User: A tryptophan sits in a loop near the end of my target, tRNA 2-thiouridine synthesizing protein A from Actinomycetes, possibly just one domain of it. How does this nanobody meet the site around it?

Target: MSPVVLDGGDRRCVLLLIELRKLTTTLPGGAVVHLIATDPAAPIDLPAWCHLTGHEYLGPVDGHDRPAYGVRVTAGATVTRADRPWHRSDV

Starting nanobody: QVQLVESGGGLVQAGGSLRLSCAVSGRLSSDNAMGWFRQAPGKEREFVATIFVIDDFTLYADSVKGRFTISRDTAKNMVFLQMNSLKIEDTALYYCAVGDLERSGSFRSEGFANYWGQGTQVTVSS

Computed backbone of the complex, before any changes:
């Protein structure tokens, strides 16, 4: 199964976590997302977000023309609030 | 209202070790993270390490991985940064910080933290 690419461009990583939350709720467990992000915060914020939610941080990934990072979707992971990337929803 | 007091900075030779301490007064919640940042002259403040209050999960900047260790003493309400194999490039003013995970800020930048200490100077000589 090919990874799903989320092109974050030059946007700040915290905004990309909001989009990543939305995307991962539509994907099955085991799906892989490649997040393209040039914000130097990405390799810090992404593993923190993955820890908080239970998704798997795969680290930097190859095959893209800009820095990209891998996330593997975990079934039943905790969903963050739509506009609060660090706040878990207890639903 | 949280107050942070750093200590343990000083002059150390390259290859040496130093342990920074941060005394935290006030209440912390499971929604807090604590961290260390540093600022060298003429540079922006940069992320060093963070630790989550809820489960002690740790993150490190790539430049310090394997050399620095962040830890807590929950009973004494303290945070530590053990710095080993110090390099001249580690010379900086080191700040303790506490952030609220409900904020939309990045761990990398000032948007992380609600509270900062005044900093403690670490100087690494050859």
């Amino acid at each position: 199964m090919s990874p799903v690419v989320l092109d974050g461009g030059d946007r700040r990583c915290v905004l990309l976590l909001i989009e990543l939350r939305k995307l991962t709720t539509t994907l099955p467990g085991g799906a892989v997302v490649h997040l393209i992000a040039t914000d130097p915060a990405a390799p810090i914020d992404l593993p923190a977000w993955c820890h908080l939610t239970g998704h798997e941080y795969l680290g930097p990934v190859d095959g893209h023309d800009r820095p990209a990072y891998g996330v593997r979707v975990t079934a039943g992971a905790t969903v963050t609030r739509a506009d609060r990337p660090w706040h878990r929803s207890d639903v | 209202q949280v107050q942070l007091v750093e200590s343990g900075g000083g002059l150390v030779q390259a290859g040496g070790s130093l342990r920074l301490s941060c005394a935290v007064s006030g209440r912390l919640s499971s929604d807090n993270a604590m961290g260390w940042f540093r600022q060298a002259p003429g540079k922006e403040r940069e992320f060093v390490a963070t630790i989550f209050v809820i489960d002690d999960f740790t993150l490190y900047a790539d430049s310090v991985k394997g050399r620095f260790t962040i830890s807590r003493d929950t009973a004494k309400n303290m945070v530590f940064l053990q710095m080993n194999s110090l390099k001249i490039e580690d010379t900086a003013l080191y700040y303790c910080a506490v952030g609220d995970l409900e904020r939309s800020g990045s761990f990398r930048s000032e948007g992380f933290a609600n509270y900062w200490g005044q900093g403690t100077q670490v100087t690494v000589s050859s």

Reply: All structures and binding effects here are computed, not measured. Numbering runs sequentially along each chain, without an antibody scheme.

The tryptophan is target W86, in a loop with R84, P85 and H87. The site also includes P40, A41 and a helical face bearing I44, D45, P47, A48, H51 and L52. The nanobody's framework F47 rests on target I44, CDR2 covers the helical face, and CDR3 stretches from target P40 to H87. Each step mutates the parent, the best nanobody so far, and is compared with it.

User: What does F57→L/S106→K do?

Reply: Predicted affinity is lower, and the parent stays. CDR2's F57 lies against target H51, while CDR3's S106 hydrogen-bonds to target D45. The mutant cannot be placed reliably, so its contacts are unknown. Losing a ring or crowding D45 could be responsible.

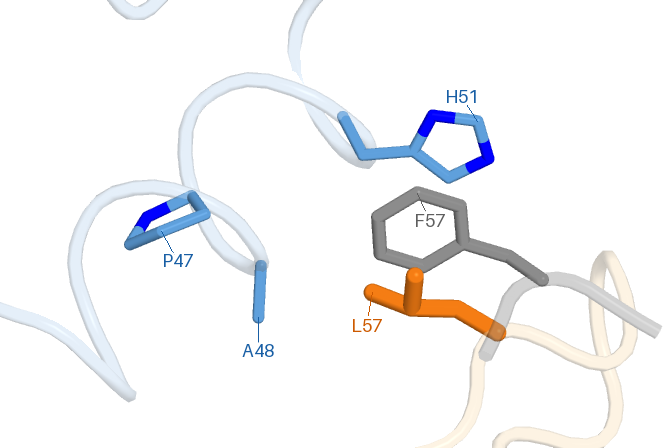
F57→L near target P47, A48 and H51, with the old side chain gray, the new orange and target residues blue. These views use one predicted model apiece and draw its polar contacts as dashes; some don't hold up in repeat predictions, and the text doesn't count them.

User: And L59→Y/R108→V?

Reply: The pair is expected to hurt and is dropped. L59 in CDR2 covers target P47 and A48, and R108 in CDR3 lies across target P40, A41 and I44. Tyrosine may be too large or valine too short, but no dependable pose emerges to tell.

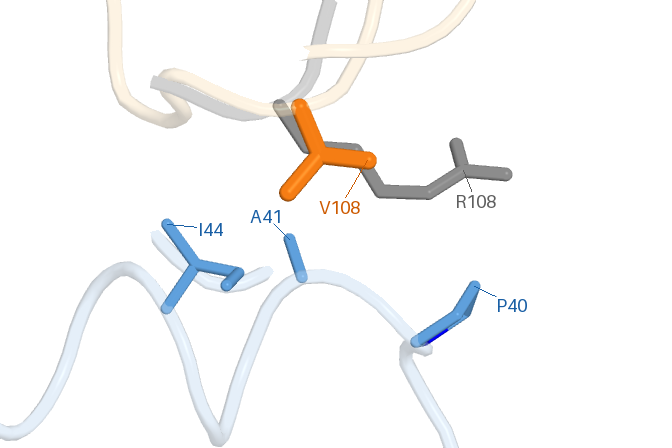
R108→V beside target P40, A41 and I44.

User: What about F52→L/R103→E?

Reply: Predicted affinity is about the same, so the parent stands. In CDR2, position 52 trades contact with target A48 and H51 for the target's own L52. In CDR3, R103 only grazes target W86 and glutamate makes no lasting contact, so little seems at stake there.

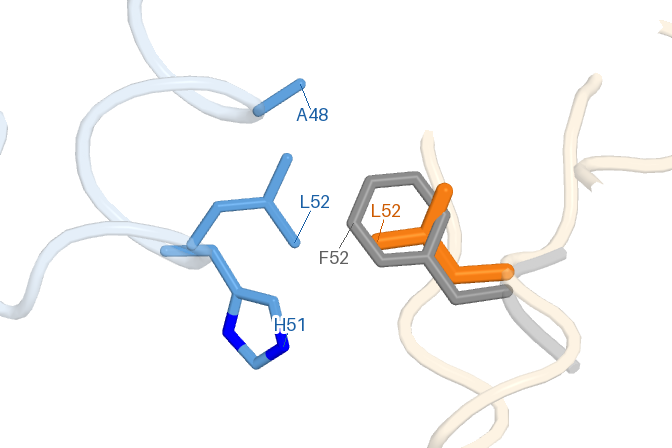
F52→L among target A48, H51 and L52.

User: How does S104→D/R108→Y fare?

Reply: The modelled interaction gets stronger, and this becomes the parent. Where S104 only brushes the target, aspartate settles against target R84 and P85 and forms a salt bridge with R84. Y108 covers target P40, A41 and I44 as arginine does, and a ring plausibly suits that nonpolar patch. Either mutation could contribute.

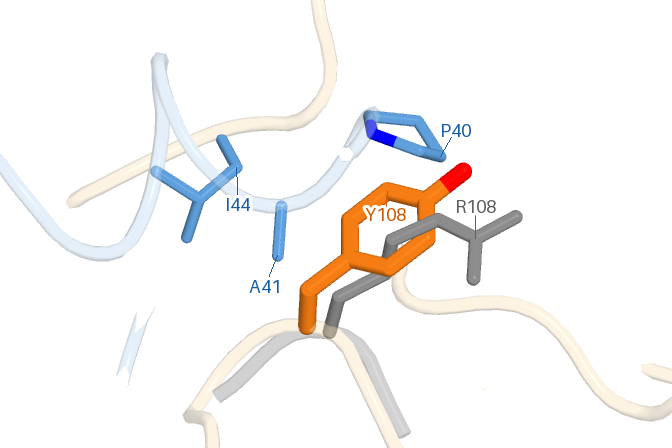
R108→Y over target P40, A41 and I44.

User: What happens with G105→M?

Reply: Predicted affinity is much higher, and M105 is carried forward. This CDR3 position keeps its backbone hydrogen bond to target W86, and F57 gains contact with target P47. That hardly explains so large a gain. Replacing flexible glycine may steady the loop, but this is an inference.

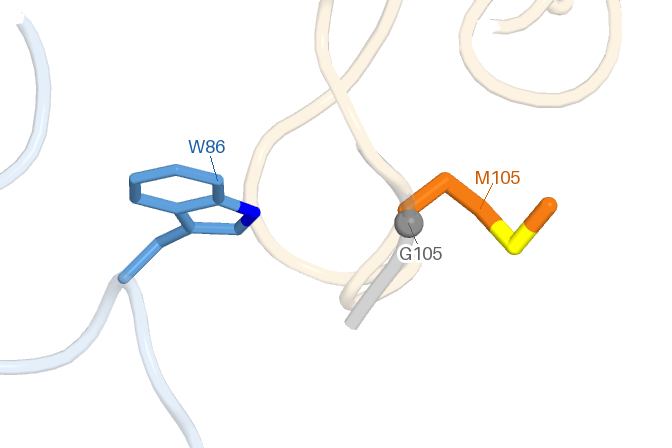
G105→M next to target W86.

User: And F57→Y/M105→E/S106→Y?

Reply: These are expected to hurt badly, and none is kept. In the parent, F57 touches target P47 and H51, M105's backbone bonds to target W86, and S106 bonds to target D45. The mutant's placement is too uncertain to read. Added charge or bulk near D45 may be unwelcome.

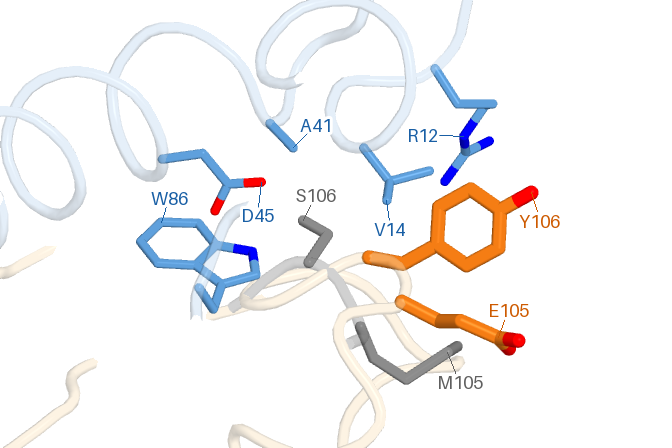
S106→Y and M105→E near target V14, D45 and W86.

User: What of E102→R/D104→S/Y108→R?

Reply: The modelled interaction gets far weaker, leaving the parent in place. E102 and D104 both form salt bridges with target R84, and both lose them, although R102 hydrogen-bonds to target H87. R108 leaves target P40 and A41 for I44 and a salt bridge with D45. That new pairing apparently cannot offset the losses.

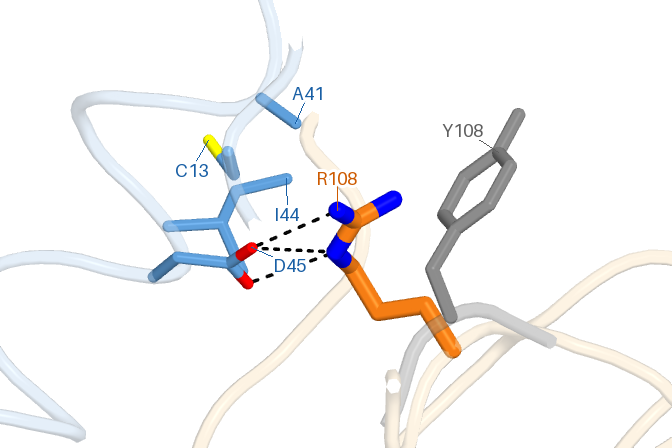
Y108→R near target A41, I44 and D45, with the old binder laid onto the new pose.

User: Suppose the step is E102→Y/D104→S/M105→G.

Reply: Predicted affinity falls a long way, so it is set aside. Y102 still leans on target H87, but the salt bridges to target R84 disappear, and L101 loses target W86. G105 keeps its backbone bond, yet reverses a mutation that helps on its own, which probably adds to the cost.

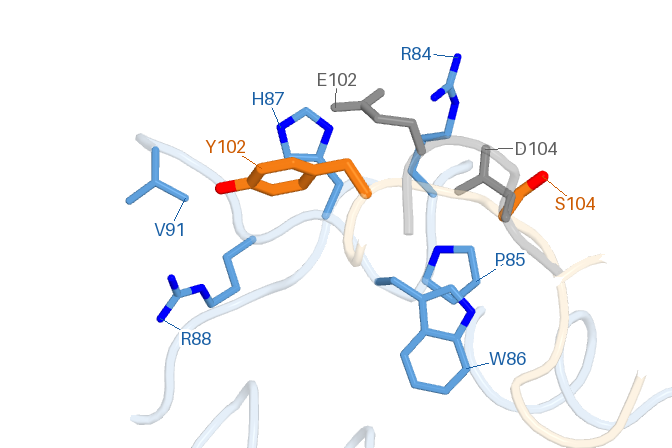
E102→Y and D104→S along target R84, P85, W86 and H87.

User: What does E102→R do alone?

Reply: It is expected to hurt, and E102 stays. Arginine keeps contact with target H87 but loses the backbone hydrogen bond and salt bridge to target R84. D104 loses its hold on R84 too. A positive charge beside that arginine probably repels it, disturbing the neighbouring contact.

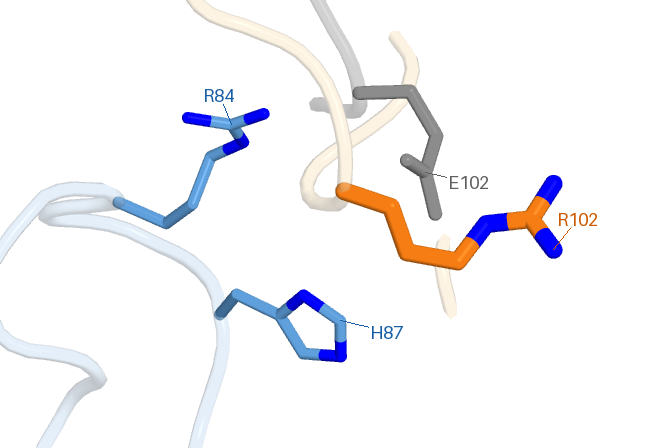
E102→R beside target R84 and H87.

User: How about F52→L/D55→L/S106→W?

Reply: The modelled interaction becomes much weaker, and the parent is retained. Position 52 lets go of target H51 and L52, while CDR2's L55 touches both and bonds to H51 through backbone. W106 presses against target D45, A48 and W86, replacing serine's hydrogen bond. The pose shifts, costing E102 its salt bridge and M105 its backbone bond. The tryptophan may be wedging the partners apart.

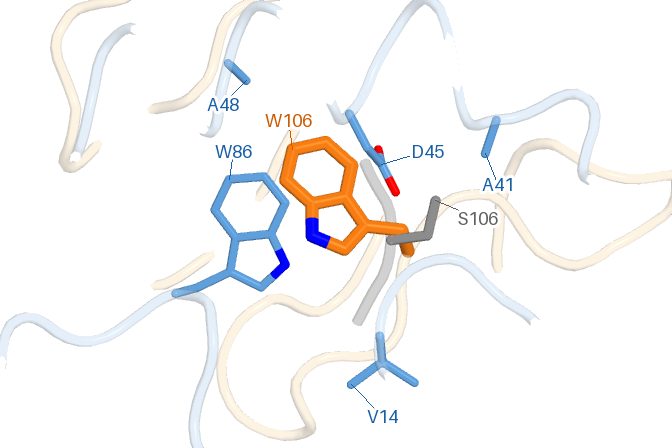
S106→W among target D45, A48 and W86.

User: And F57→W/D104→G?

Reply: Predicted affinity is far lower, so neither is adopted. W57 adds contact with target A48 and a hydrogen bond to target H51, though L59 loses A48. G104 gives up target R84 and P85, and E102's backbone bond to R84 goes too. The loosened loop seems the likelier cause, but W57 is not tested alone.

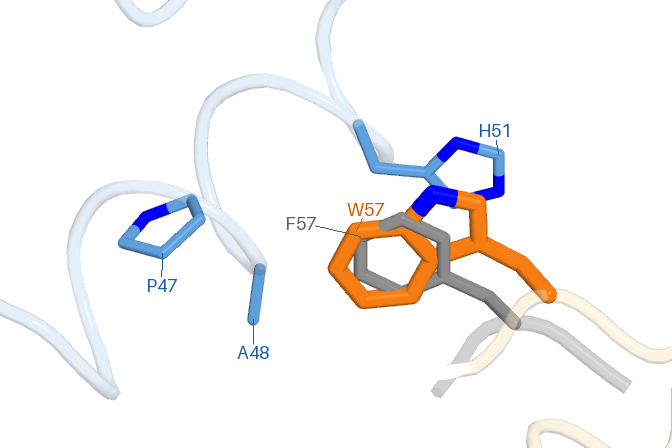
F57→W against target P47, A48 and H51.

User: What comes of F107→V/Y108→F?

Reply: The pair is expected to hurt greatly and is discarded. In CDR3, V107 keeps the backbone bond to target D45 and contact with W86, but exchanges target A48 for I44. F108 still covers target P40 and A41 and reaches I44. Valine probably underfills the space between A48 and W86, though losing tyrosine's hydroxyl could also matter.

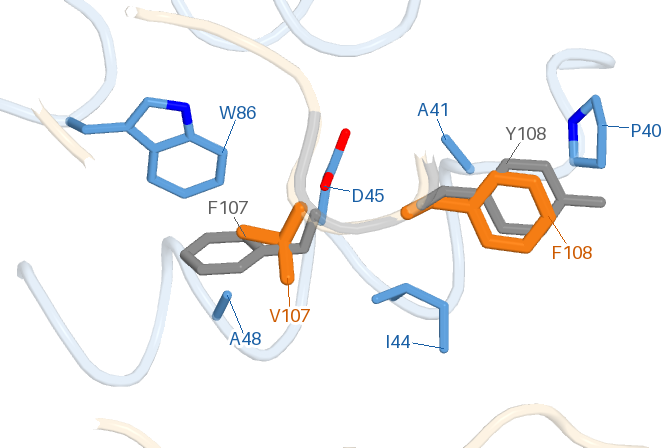
F107→V and Y108→F near target P40, A41, I44, D45, A48 and W86.

User: What about E102→S/D104→P?

Reply: The modelled interaction is far weaker, and the parent holds. S102 retains only target H87, while P104 merely skims target V14, D83 and P85. Neither engages target R84, and new contacts from M105 and Y108 do not appear to compensate.

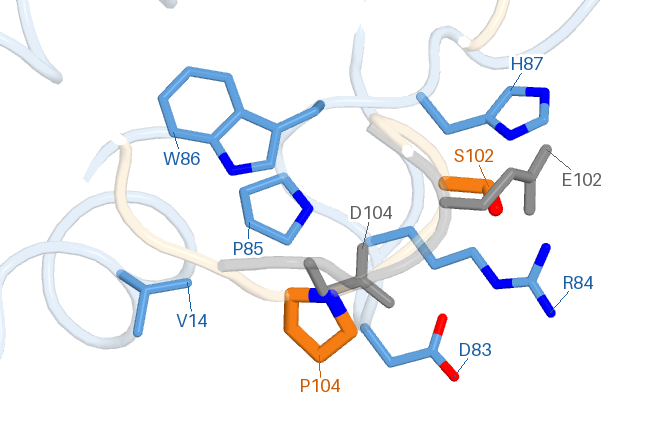
D104→P and E102→S along target D83, R84, P85 and H87.

User: And L101→M/E110→T in CDR3?

Reply: Predicted affinity is higher, making this the new parent. M101 stays against target W86 but lacks leucine's backbone bond to target H87. Position 110 has no stable target contact before or after, and Y108 picks up target I44. These contacts do not clearly explain the gain or assign it to either mutation.

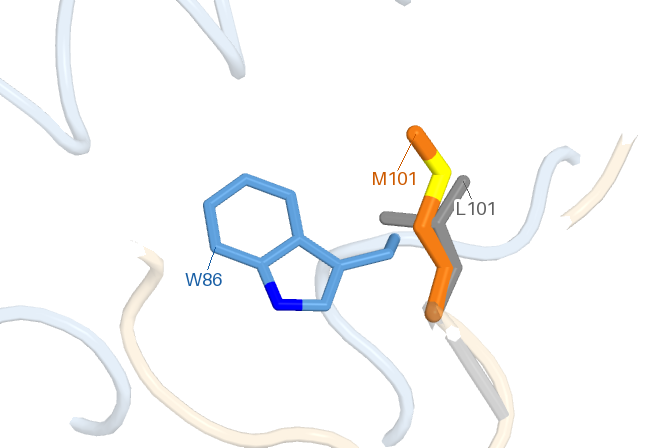
L101→M beside target W86.

User: How does E102→H/D104→N compare?

Reply: Predicted affinity is essentially unchanged, and the parent is kept. Both salt bridges to target R84 vanish, as does D104's hydrogen bond to target H87. However, H102 preserves the backbone bond to R84 and contact with H87, and N104 still nestles against target R84 and P85. This suggests polar fit matters more than negative charge.

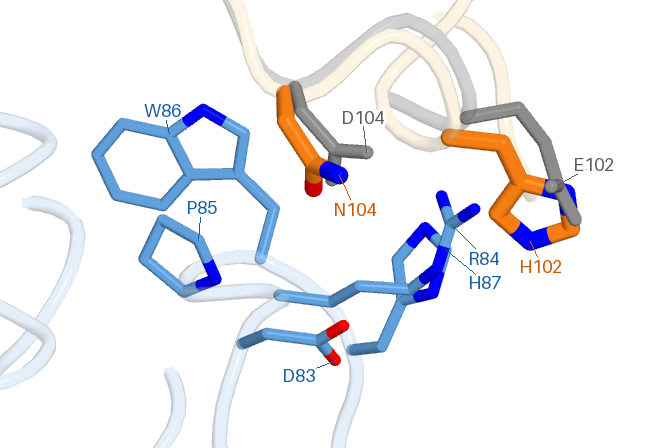
D104→N and E102→H along target R84, P85 and H87.

User: What about D104→P by itself?

Reply: It is expected to hurt severely, so D104 remains. Proline only grazes target V14, D83 and P85, giving up the close fit and salt bridge at R84 and the hydrogen bond to H87. Since asparagine is tolerated alongside H102, lost fit or a constrained backbone is a likelier explanation than lost charge.

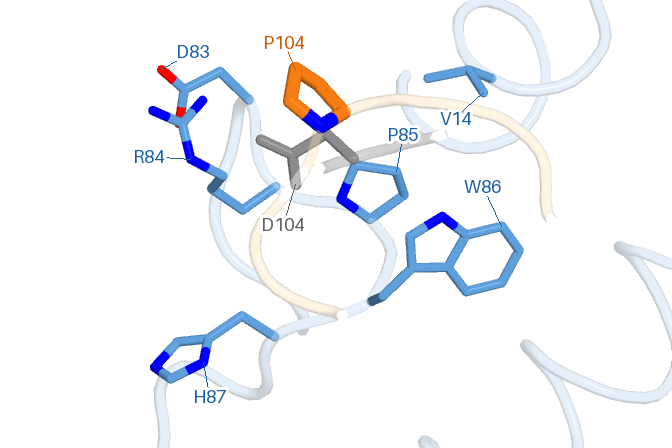
D104→P near target V14, D83, R84, P85 and H87.

User: What does D31→N/F52→W/S106→G give?

Reply: The modelled interaction gets stronger, and these mutations enter the parent. Position 31 in CDR1 has no steady contact either way. W52 adds target A48 to H51 and L52. G106 surrenders the hydrogen bond to target D45, and E102 loses its salt bridge, but D104 now touches target W86 and bonds to its backbone. Broader coverage and a closer-fitting loop may both contribute, though no mutation is isolated.

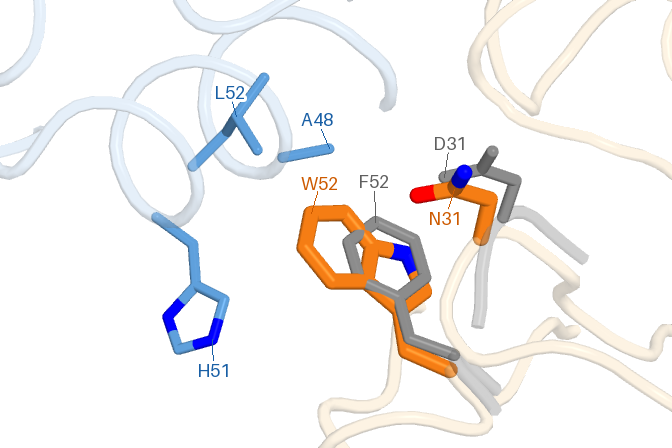
F52→W and D31→N, with target A48, H51 and L52.

User: And E102→S/G106→W/Y108→I?

Reply: Predicted affinity is much lower, and the parent stays. S102 keeps a backbone bond to target H87 but not R84. W106 leans on target W86, while D104 loses its bond there. I108 abandons target P40 and A41 and the backbone bond to D45. Crowding at 106 and poor coverage at 108 could each be costly.

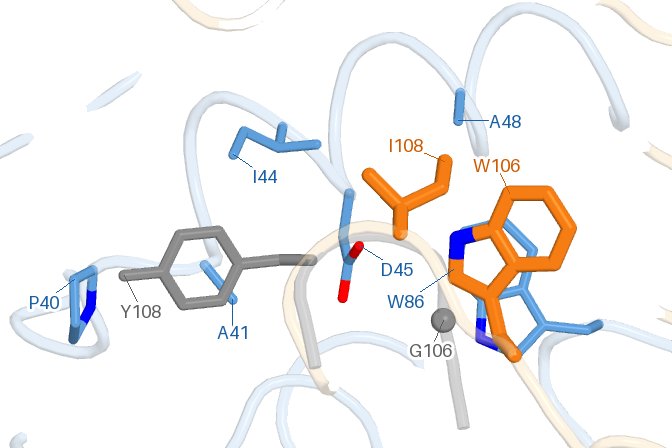
Y108→I and G106→W near target P40, A41, I44, D45 and W86.

User: Which design is best overall?

Reply: The one carrying D31→N/F52→W/L101→M/S104→D/G105→M/S106→G/R108→Y/E110→T. Its predicted affinity is far higher than the starting nanobody's, and its interface is modelled with confidence.

Final nanobody: QVQLVESGGGLVQAGGSLRLSCAVSGRLSSNNAMGWFRQAPGKEREFVATIWVIDDFTLYADSVKGRFTISRDTAKNMVFLQMNSLKIEDTALYYCAVGDMERDMGFYSTGFANYWGQGTQVTVSS

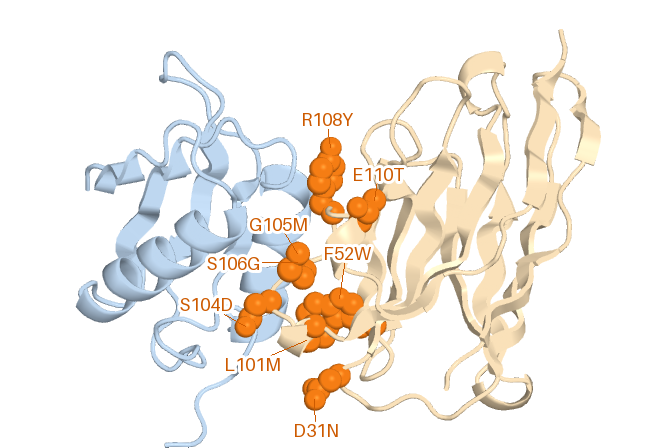
The final complex, target pale blue and binder pale orange, with side chains that differ from the start as orange spheres.

User: So what does this target want from a binder?

Reply: The predictions favor nonpolar cover on the helical face. Nanobody F47, W52, F57 and L59 together cover target I44, P47, A48, H51 and L52, with D55 hydrogen-bonding to H51. F107 fits between target A48 and W86, and Y108 spans target P40, A41 and I44. Both bond to D45 through backbone, and steps putting valine at 107, or valine or isoleucine at 108, fare worse.

Along the target's R84 to H87 loop, they favor polar side chains that fit closely at nanobody 102 and 104. Glutamate and aspartate serve, and histidine with asparagine does about as well. Methionine at 105 gives the clearest single gain over its parent, for reasons the contacts leave open. Position 106 seems best kept small, although that evidence comes only from combined mutations.

The clearest things to avoid are arginine at 102, proline at 104 and glycine at 105, each predicted to be worse in a single-mutation comparison.